The target is a DUF2288 domain-containing protein from Gammaproteobacteria, possibly one domain of a larger chain. Its site combines helical surface with neighbouring strands and loops, and the binder is an antibody Fv.

Target sequence: MTIDNDDTLSIHDKINRETARIPWAELATHFAAGHLITVSSELDLIDVAQALAKDNTAHFQAWIGSGQVMSTSDSQAIEWQADNKELWAVVIKPWILVQPVK

Starting Fv: VH: QVHLEESGGGLVKPGGSLRLSCVASGFTFSYYTMSWIRQAPGKGLEWLSYIRSTGTPKSNADSMKGRFTISRDNARSSLYLQVHSLRVEDTAVYYCARGKVDISTLALYLDHWGQGTLVTVSS VL: QSALTQPPSASGTPGQRVTISCSGSSSKMGGYYIHWYQQLPGTAPKLLIYSNNSRPSGVPDRFSGSRSGTSASLAISGLRSEDEADYYCAATEGLSPITVFGTGTKVTVL

Structure prediction before any mutation:
Amino acid sequence: MTIDNDDTLSIHDKINRETARIPWAELATHFAAGHLITVSSELDLIDVAQALAKDNTAHFQAWIGSGQVMSTSDSQAIEWQADNKELWAVVIKPWILVQPVK
Amino acid sequence: QVHLEESGGGLVKPGGSLRLSCVASGFTFSYYTMSWIRQAPGKGLEWLSYIRSTGTPKSNADSMKGRFTISRDNARSSLYLQVHSLRVEDTAVYYCARGKVDISTLALYLDHWGQGTLVTVSS
Amino acid sequence: QSALTQPPSASGTPGQRVTISCSGSSSKMGGYYIHWYQQLPGTAPKLLIYSNNSRPSGVPDRFSGSRSGTSASLAISGLRSEDEADYYCAATEGLSPITVFGTGTKVTVL
Repeated sequence: MTIDNDDTLSIHDKINRETARIPWAELATHFAAGHLITVSSELDLIDVAQALAKDNTAHFQAWIGSGQVMSTSDSQAIEWQADNKELWAVVIKPWILVQPVK
Repeated sequence: QVHLEESGGGLVKPGGSLRLSCVASGFTFSYYTMSWIRQAPGKGLEWLSYIRSTGTPKSNADSMKGRFTISRDNARSSLYLQVHSLRVEDTAVYYCARGKVDISTLALYLDHWGQGTLVTVSS
Repeated sequence: QSALTQPPSASGTPGQRVTISCSGSSSKMGGYYIHWYQQLPGTAPKLLIYSNNSRPSGVPDRFSGSRSGTSASLAISGLRSEDEADYYCAATEGLSPITVFGTGTKVTVL
């Protein structure tokens, strides 16, 4: 791994650099393992990932309470597999947070 | 201190209706999914329904059979269960409970329960 | 709703260890968690264990939870007369608020 100026980047910027556009086929095994989390299009995927990385329970409680963040459902998986949907994905181990590409 | 208090139970004849209420205090009510659970005398716990903070519900169709409607009023920190066309088998203690996230496992569980309100359906 | 299976009863003398099993159908790997509730006579259920083995503040460490595959267990060590209650396991799948309760176990202290 080539090391650049990672020490000068905020956590938000590091997560943003590591966000990837991934087709469903590469995420399916992680869904089967129960590690895929869907983030509503109303939220900034990076903000959610940062909150998870920092164990920010209050924000997660509110997002879960409203349904803006949820475990990726079987119906979503069926839909996304049919088209091999491209998703924005961020890894906060062991979780993968995903948001559909517009 | 988290507190949930149910009310609105009572003795009702078959075919009657009741509106159960659950008033919350000691936490930000609008952050939480809320659930109704019931327990018939001498029986186990039966999940009935949940409602998200947006008002989006999900119900156990086998238990509620279209006769029960869950709702909430976030401004009043209140959860409701409207029960219609009551039958003897609906006799139970009705509990409200709040859904808490465990961020380390990303699991949801019922961390606080009210004391319950008894609904007795008898002619 | 399909319930998780628990033994209907368990008993022990003061100081003994009692275990309660909880079993059910498989769910997705990695997203299925067991919680335990204690219901003392005439009272509401109270959270005892969450996320398989986590103990909330105020619950004594003589209560412990474990999970292996599709089975879970609650252990009560150093049994006391105040532990006489009904115990329910419950399952949730990930962040879904849908809760499946076990059939319940009555613990009697002899």

The site's helices supply Leu52, Thr57, Phe60, Gln61, Ala62, Ile64, Gly65, Ser66 and Asp74. Strands add Ile37, Met70, Ser71 and Trp95, and loops add Asp55, Asn56 and Gly67. Binder residues are marked HC (heavy chain) or LC (light chain), and unmarked residues are the target's. Numbering runs sequentially along each chain.

All structures and binding changes here are computed rather than measured, reflecting how a structure prediction model rates each variant's interface. Each variant is made from, and compared with, the best design so far, called the parent sequence.

## Variant 1

What follows when HC Ser53Asn is paired with HC Gly99Arg?

The variant is predicted to bind far worse and is dropped. In the parent sequence, HC Ser53 makes a backbone-to-backbone hydrogen bond with Gly65, and the HC Gly99 backbone bonds to Gln61. Larger side chains may obstruct such close approaches, but the model finds no reliable pose in which to check.

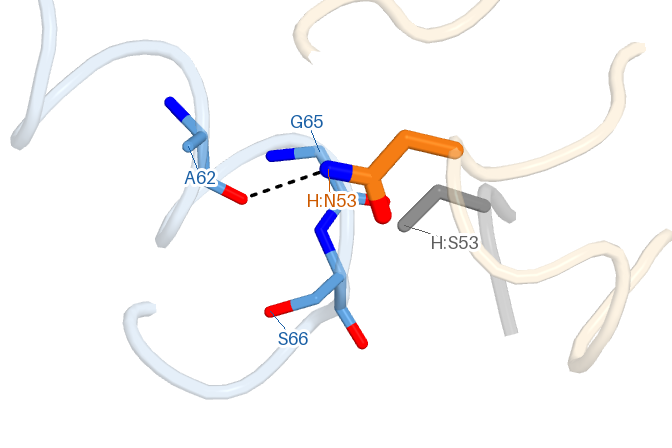
HC Ser53Asn is shown with the old side chain in gray, the new one in orange, and target Ala62, Gly65 and Ser66 in blue. In every panel, a dashed line is a polar contact in that particular model; some don't hold up in repeat predictions, and the text doesn't count them.

## Variant 2

How do two phenylalanines, HC Leu108Phe and LC Tyr33Phe, fare?

The modelled interaction gets much weaker, so neither is kept. HC Leu108 only grazes Ile64, as LC Tyr33 does Trp95, and the variant cannot be placed with confidence. Such slight contacts do not explain the loss.

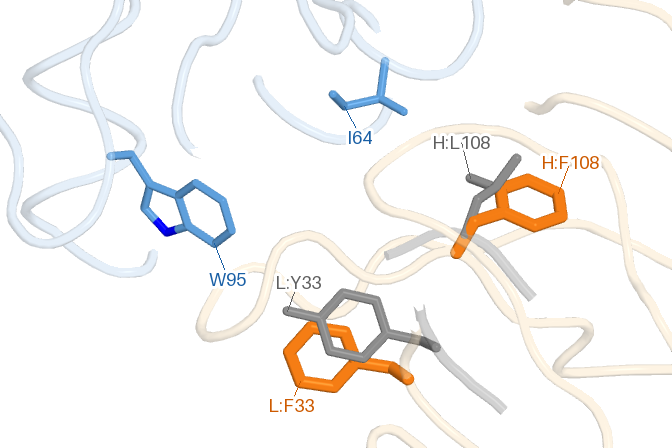
HC Leu108Phe and LC Tyr33Phe appear with target Ile64 and Trp95.

## Variant 3

What do HC Leu106Ile and LC Gly94Arg do together?

They make the Fv much less likely to bind, by the model, and are discarded. HC Leu106, in CDR-H3, rests on a hydrophobic patch of Ile37, Leu52, Phe60 and Trp95, while LC Gly94 brushes Ser71. No dependable pose emerges for the variant. Isoleucine's branch near the backbone may fit the patch poorly, or arginine may crowd CDR-L3.

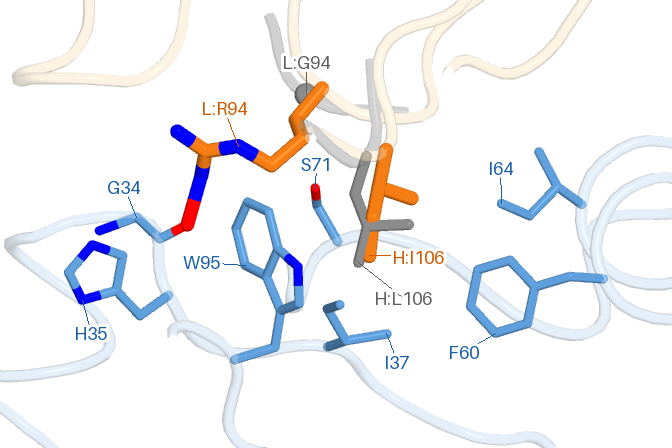
HC Leu106Ile and LC Gly94Arg are drawn with target residues including Ile37, Phe60, Ser71 and Trp95.

## Variant 4

How does the interface respond to HC Val101Pro with LC Gly31His?

Predicted binding is far worse, and the parent sequence stays. HC Val101 lies against Gln61 and Ile64 and hydrogen-bonds to Gln61 through its backbone, whereas LC Gly31 hardly reaches Ala33 and Gly34. Proline lacks an amide hydrogen and restricts the backbone, so it could disturb CDR-H3. However, the new pose is uncertain, and histidine may also contribute.

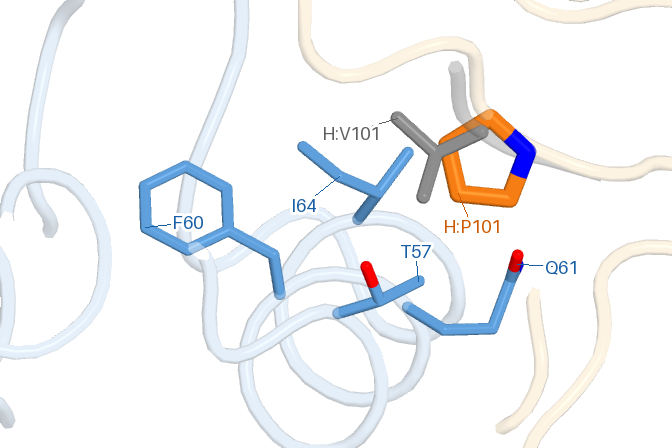
HC Val101Pro is laid onto the earlier design's pose beside target Thr57, Phe60, Gln61 and Ile64.

## Variant 5

What is the effect of HC Thr33Ile and HC Arg52Tyr?

This variant is predicted to bind far better and becomes the parent sequence. HC Thr33 hydrogen-bonds to the Gly65 backbone, whereas isoleucine packs against Ile64 and Gly65. HC Arg52 bonds to the Ile64 backbone and touches Ser66 and Gly67, whereas tyrosine lies against Gly67 and Met70. Elsewhere, HC Leu108 settles onto Ile64, and LC Lys28 loses its salt bridge with Asp74.

The exposed glycines and nonpolar side chains here seem to reward hydrophobic cover more than those polar bonds. The gain belongs to the pair, since neither substitution is tested alone.

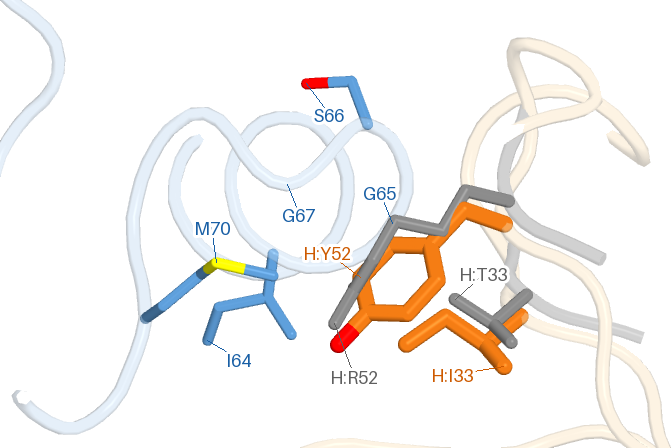
HC Arg52Tyr and HC Thr33Ile are shown with target Ile64, Gly65, Ser66, Gly67 and Met70.

## Variant 6

Where does combining HC Pro57Tyr with HC Leu106Thr lead?

It leads to a much weaker modelled interaction, and the pair is set aside. HC Pro57 scarcely meets Met70, while HC Leu106 covers the hydrophobic patch. A smaller, polar threonine plausibly covers it poorly, though there is no trustworthy pose to confirm this.

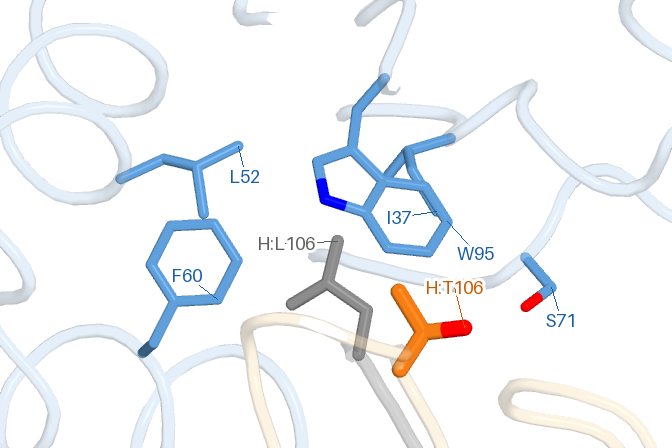
HC Leu106Thr is overlaid on the earlier design's pose with target Ile37, Leu52, Phe60, Ser71 and Trp95.

## Variant 7

What happens with HC Tyr32Ser and LC Tyr33Gln?

By the model, binding becomes much less likely, so both tyrosines stay. HC Tyr32 leans on Gln61, but serine makes no lasting target contact, and LC position 33 has none before or after. Also lost are the HC Tyr31 backbone bond to Gln61 and the packing of HC Ile103 against Asn56 and HC Leu108 against Ile64. One or both rings may help hold the loops in place.

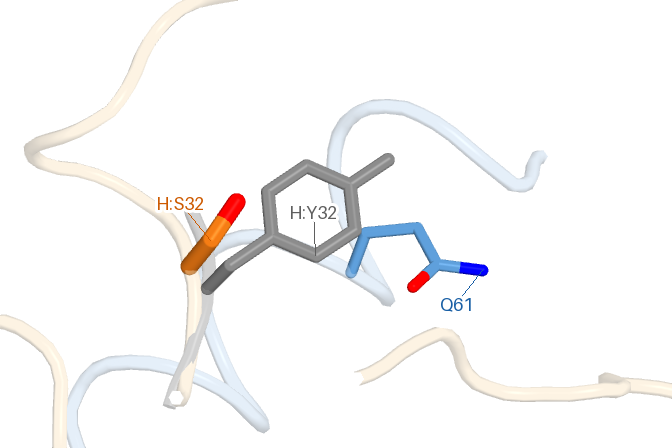
HC Tyr32Ser is shown beside target Gln61.

## Variant 8

How does HC Pro57Tyr fare alongside HC Tyr31Val?

Predicted binding is about the same, and the parent sequence is retained. Valine keeps the Ala62 contact but loses the backbone bond to Gln61, while the new tyrosine reaches Gly67 and Met70. HC Tyr52 and HC Ser53 gain packing against Gly65, and HC Thr54 leaves Ser66. Tolerance of HC Pro57Tyr here suggests that HC Leu106Thr is the likelier problem in variant 6.

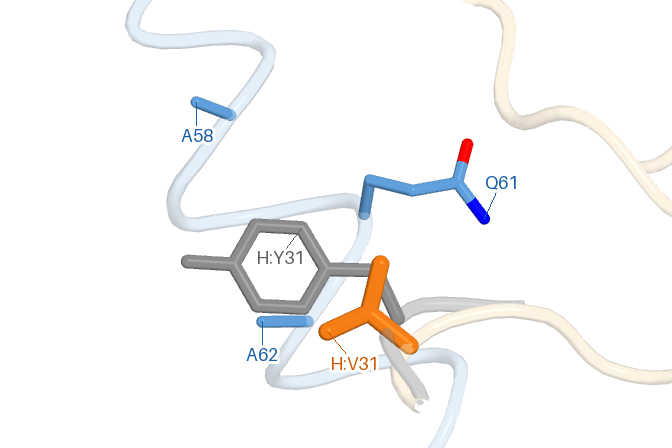
HC Tyr31Val appears with target Ala58, Gln61 and Ala62.

## Variant 9

What comes of HC Leu106Lys and HC Leu108Pro, both in CDR-H3?

The modelled interaction weakens sharply, and neither is carried forward. In the parent sequence, these leucines contact the hydrophobic patch and Ile64, respectively. The variant has no convincing pose. Lysine would bring charge to a nonpolar surface and proline could distort the loop, so either may be responsible.

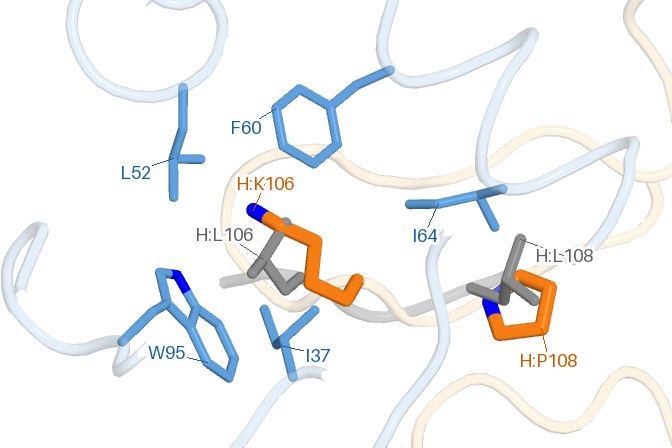
HC Leu106Lys and HC Leu108Pro are drawn with target Ile37, Leu52, Phe60, Ile64 and Trp95.

## Variant 10

How do HC Leu106Val and LC Leu95Lys affect the design?

It is predicted to bind much worse, so both leucines remain. The shorter valine keeps Trp95 but loses Ile37, Leu52 and Phe60. LC Leu95 contacts Ile64 and Met70 and makes a backbone hydrogen bond to Ser71, whereas lysine merely rests against Ser71. HC Ile33 also loses Ile64, HC Tyr52 loses Met70, and HC Ile103 loses Asn56. Reduced hydrophobic cover is a likely explanation.

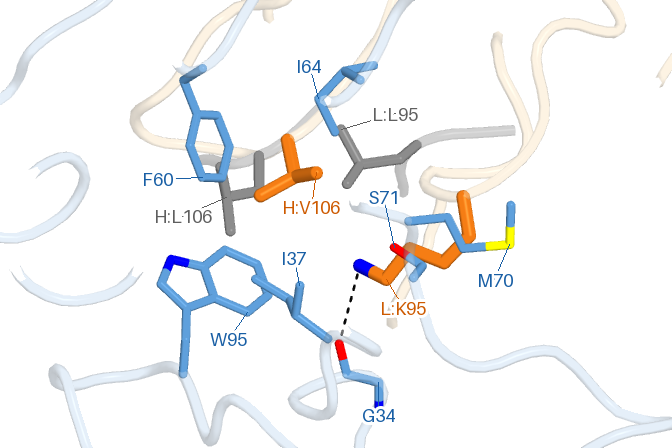
HC Leu106Val and LC Leu95Lys appear with target residues including Ile37, Phe60, Ile64, Met70, Ser71 and Trp95.

## Variant 11

What does the model make of HC Tyr31Leu with LC Leu95Phe?

It rates the variant far less likely to bind, and the parent sequence stands. HC Leu31 keeps Ala62 but lacks the backbone bond to Gln61. LC Phe95 touches Ile37, Ile64, Met70 and Ser71, yet loses the Ser71 hydrogen bond. HC Ile33, HC Tyr52 and HC Ile103 lose the same contacts as in variant 10. The ring may shift its neighbours despite its wider reach, although its effect is not isolated.

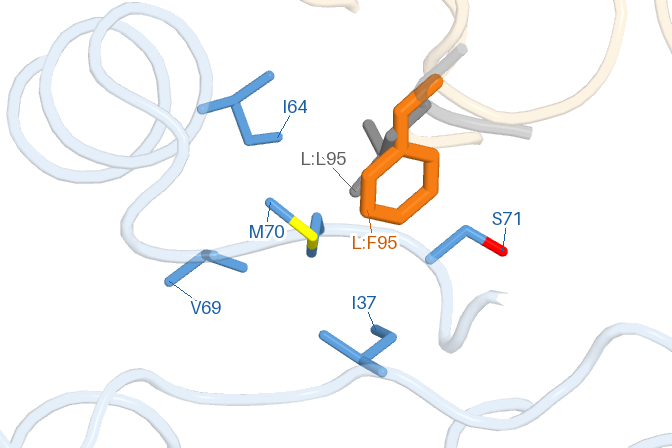
LC Leu95Phe is shown with target Ile37, Ile64, Val69, Met70 and Ser71.

## Variant 12

What results from HC Ser53Arg plus HC Leu108Ile?

Much worse predicted binding rules the pair out. HC Ser53 hydrogen-bonds to the backbone of Gly65 and Ser66, and HC Leu108 touches Ile64. The variant's placement is unresolved. As in variant 1, a larger residue may not fit where serine sits, but both tests include a second substitution.

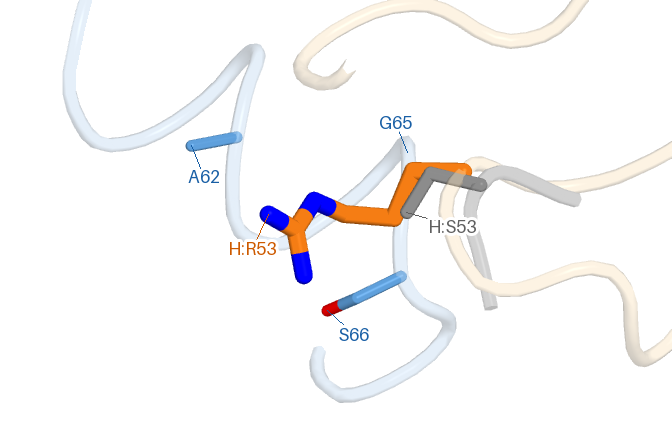
HC Ser53Arg is placed on the earlier design's pose near target Ala62, Gly65 and Ser66.

## Variant 13

How does a variant with HC Tyr31Asp and HC Ile103Leu compare?

The modelled interaction is essentially unchanged, and the variant is not adopted. Aspartate preserves the Gln61 backbone bond and the Ala62 contact, suggesting that neither needs a ring. HC Leu103 keeps Asp55, Asn56 and Phe60 while trading Leu52 for Thr57. HC Ser53 loses its bond to Ser66.

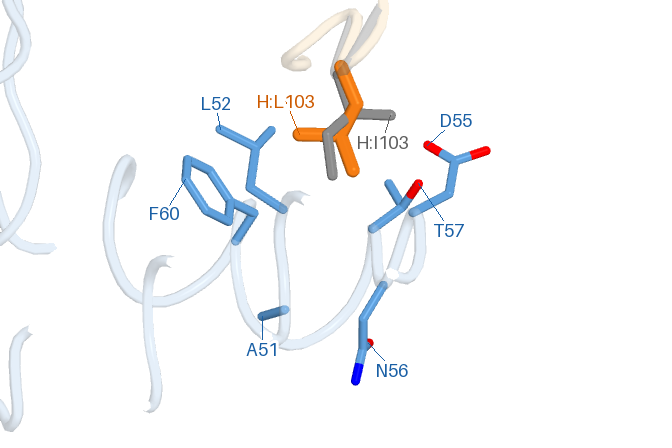
HC Ile103Leu is drawn with target Ala51, Leu52, Asp55, Asn56, Thr57 and Phe60.

## Variant 14

What if HC Tyr31Asp comes with HC Leu106Met?

The Fv is predicted to bind better, and both substitutions enter the parent sequence. Aspartate again holds Gln61 and Ala62, and methionine, like leucine, meets Ile37, Leu52, Phe60 and Trp95. HC Ile103 loses Asn56 and HC Leu108 loses Ile64, so the contacts do not explain the gain. Flexible, unbranched methionine may fit the patch more comfortably, but aspartate could contribute too.

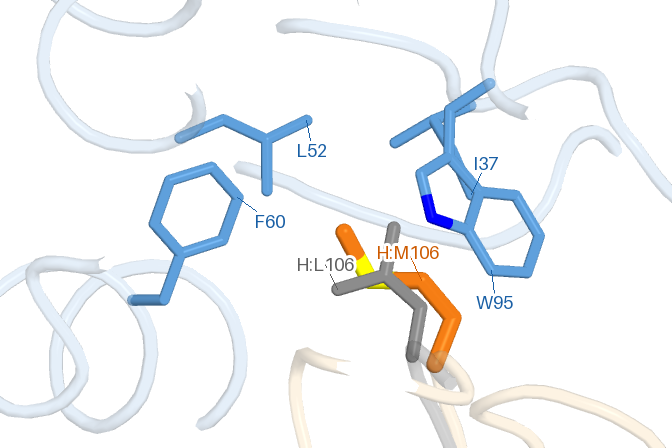
HC Leu106Met appears with target Ile37, Leu52, Phe60 and Trp95.

## Variant 15

What is the outcome of HC Asp31Glu with HC Ser104Thr?

The variant is about as likely to bind, by the model, and is not kept. Glutamate retains Ala62 but gives up the backbone bond to Gln61. Threonine, like serine, only skims Trp95. Together with variant 8, this suggests that this particular Gln61 bond is dispensable.

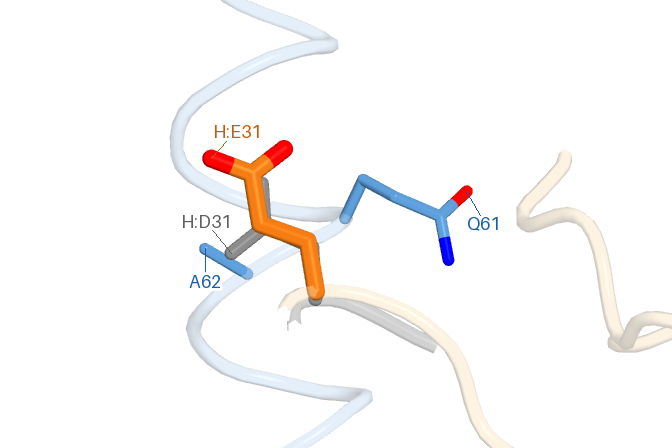
HC Asp31Glu is shown beside target Gln61 and Ala62.

## Variant 16

How do HC Ile103Leu and LC Gly31Arg perform together?

Predicted binding stays about level, leaving the parent sequence in place. Leucine keeps Leu52, Asp55 and Phe60 and adds Thr57. LC Gly31 has no persistent contact, whereas arginine lies against target Phe31 and forms a salt bridge with Asp74. The cost of ordering and desolvating an exposed arginine may offset these additions.

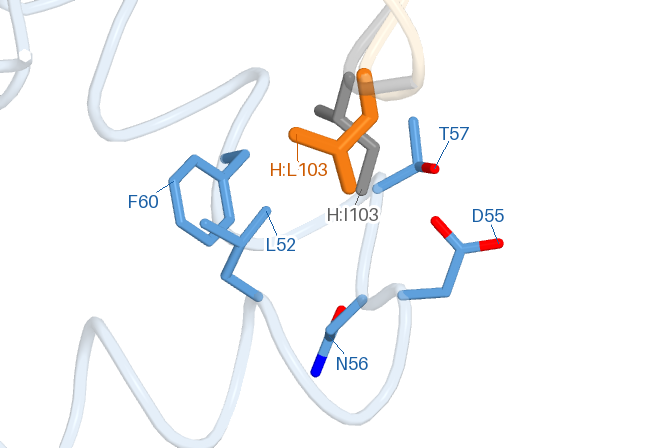
HC Ile103Leu appears with target Leu52, Asp55, Asn56, Thr57 and Phe60.

## What the predictions favor

The best design overall is variant 14, which carries HC Tyr31Asp, HC Thr33Ile, HC Arg52Tyr and HC Leu106Met. It is predicted to bind far better than the starting Fv, with a confidently modelled interface.

Final Fv: VH: QVHLEESGGGLVKPGGSLRLSCVASGFTFSDYIMSWIRQAPGKGLEWLSYIYSTGTPKSNADSMKGRFTISRDNARSSLYLQVHSLRVEDTAVYYCARGKVDISTMALYLDHWGQGTLVTVSS VL: QSALTQPPSASGTPGQRVTISCSGSSSKMGGYYIHWYQQLPGTAPKLLIYSNNSRPSGVPDRFSGSRSGTSASLAISGLRSEDEADYYCAATEGLSPITVFGTGTKVTVL

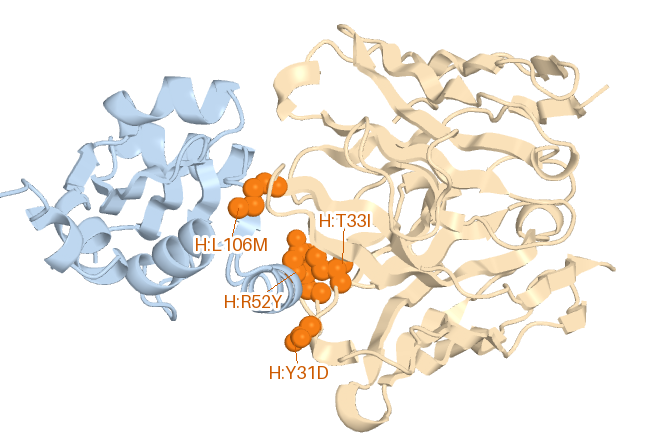
The whole final complex shows the target in pale blue and the binder in pale orange, with side chains that differ from the start as orange spheres.

The predictions favor well-fitted hydrophobic cover in two areas. On the patch of Ile37, Leu52, Phe60 and Trp95, they favor methionine or leucine at HC 106, with isoleucine or leucine alongside at HC 103. Around Ile64, Gly65, Gly67 and Met70, they favor HC Ile33 and HC Tyr52 together, supported by LC Leu95.

They also favor keeping the close hydrogen bonds from HC Ser53 to Gly65 and Ser66, from the HC Gly99 and HC Val101 backbones to Gln61, and from the LC Leu95 backbone to Ser71, along with the HC Tyr32 ring against Gln61. HC 31 accepts several side chains, and a salt bridge to Asp74 brings no evident benefit.

Because substitutions come in pairs, the warnings are tentative. The predictions disfavor variants with beta-branched or charged residues at HC 106, larger residues at HC 53 or HC 99, proline at HC 101, lysine or phenylalanine at LC 95, or replacements for HC Tyr32, HC Leu108 or LC Tyr33.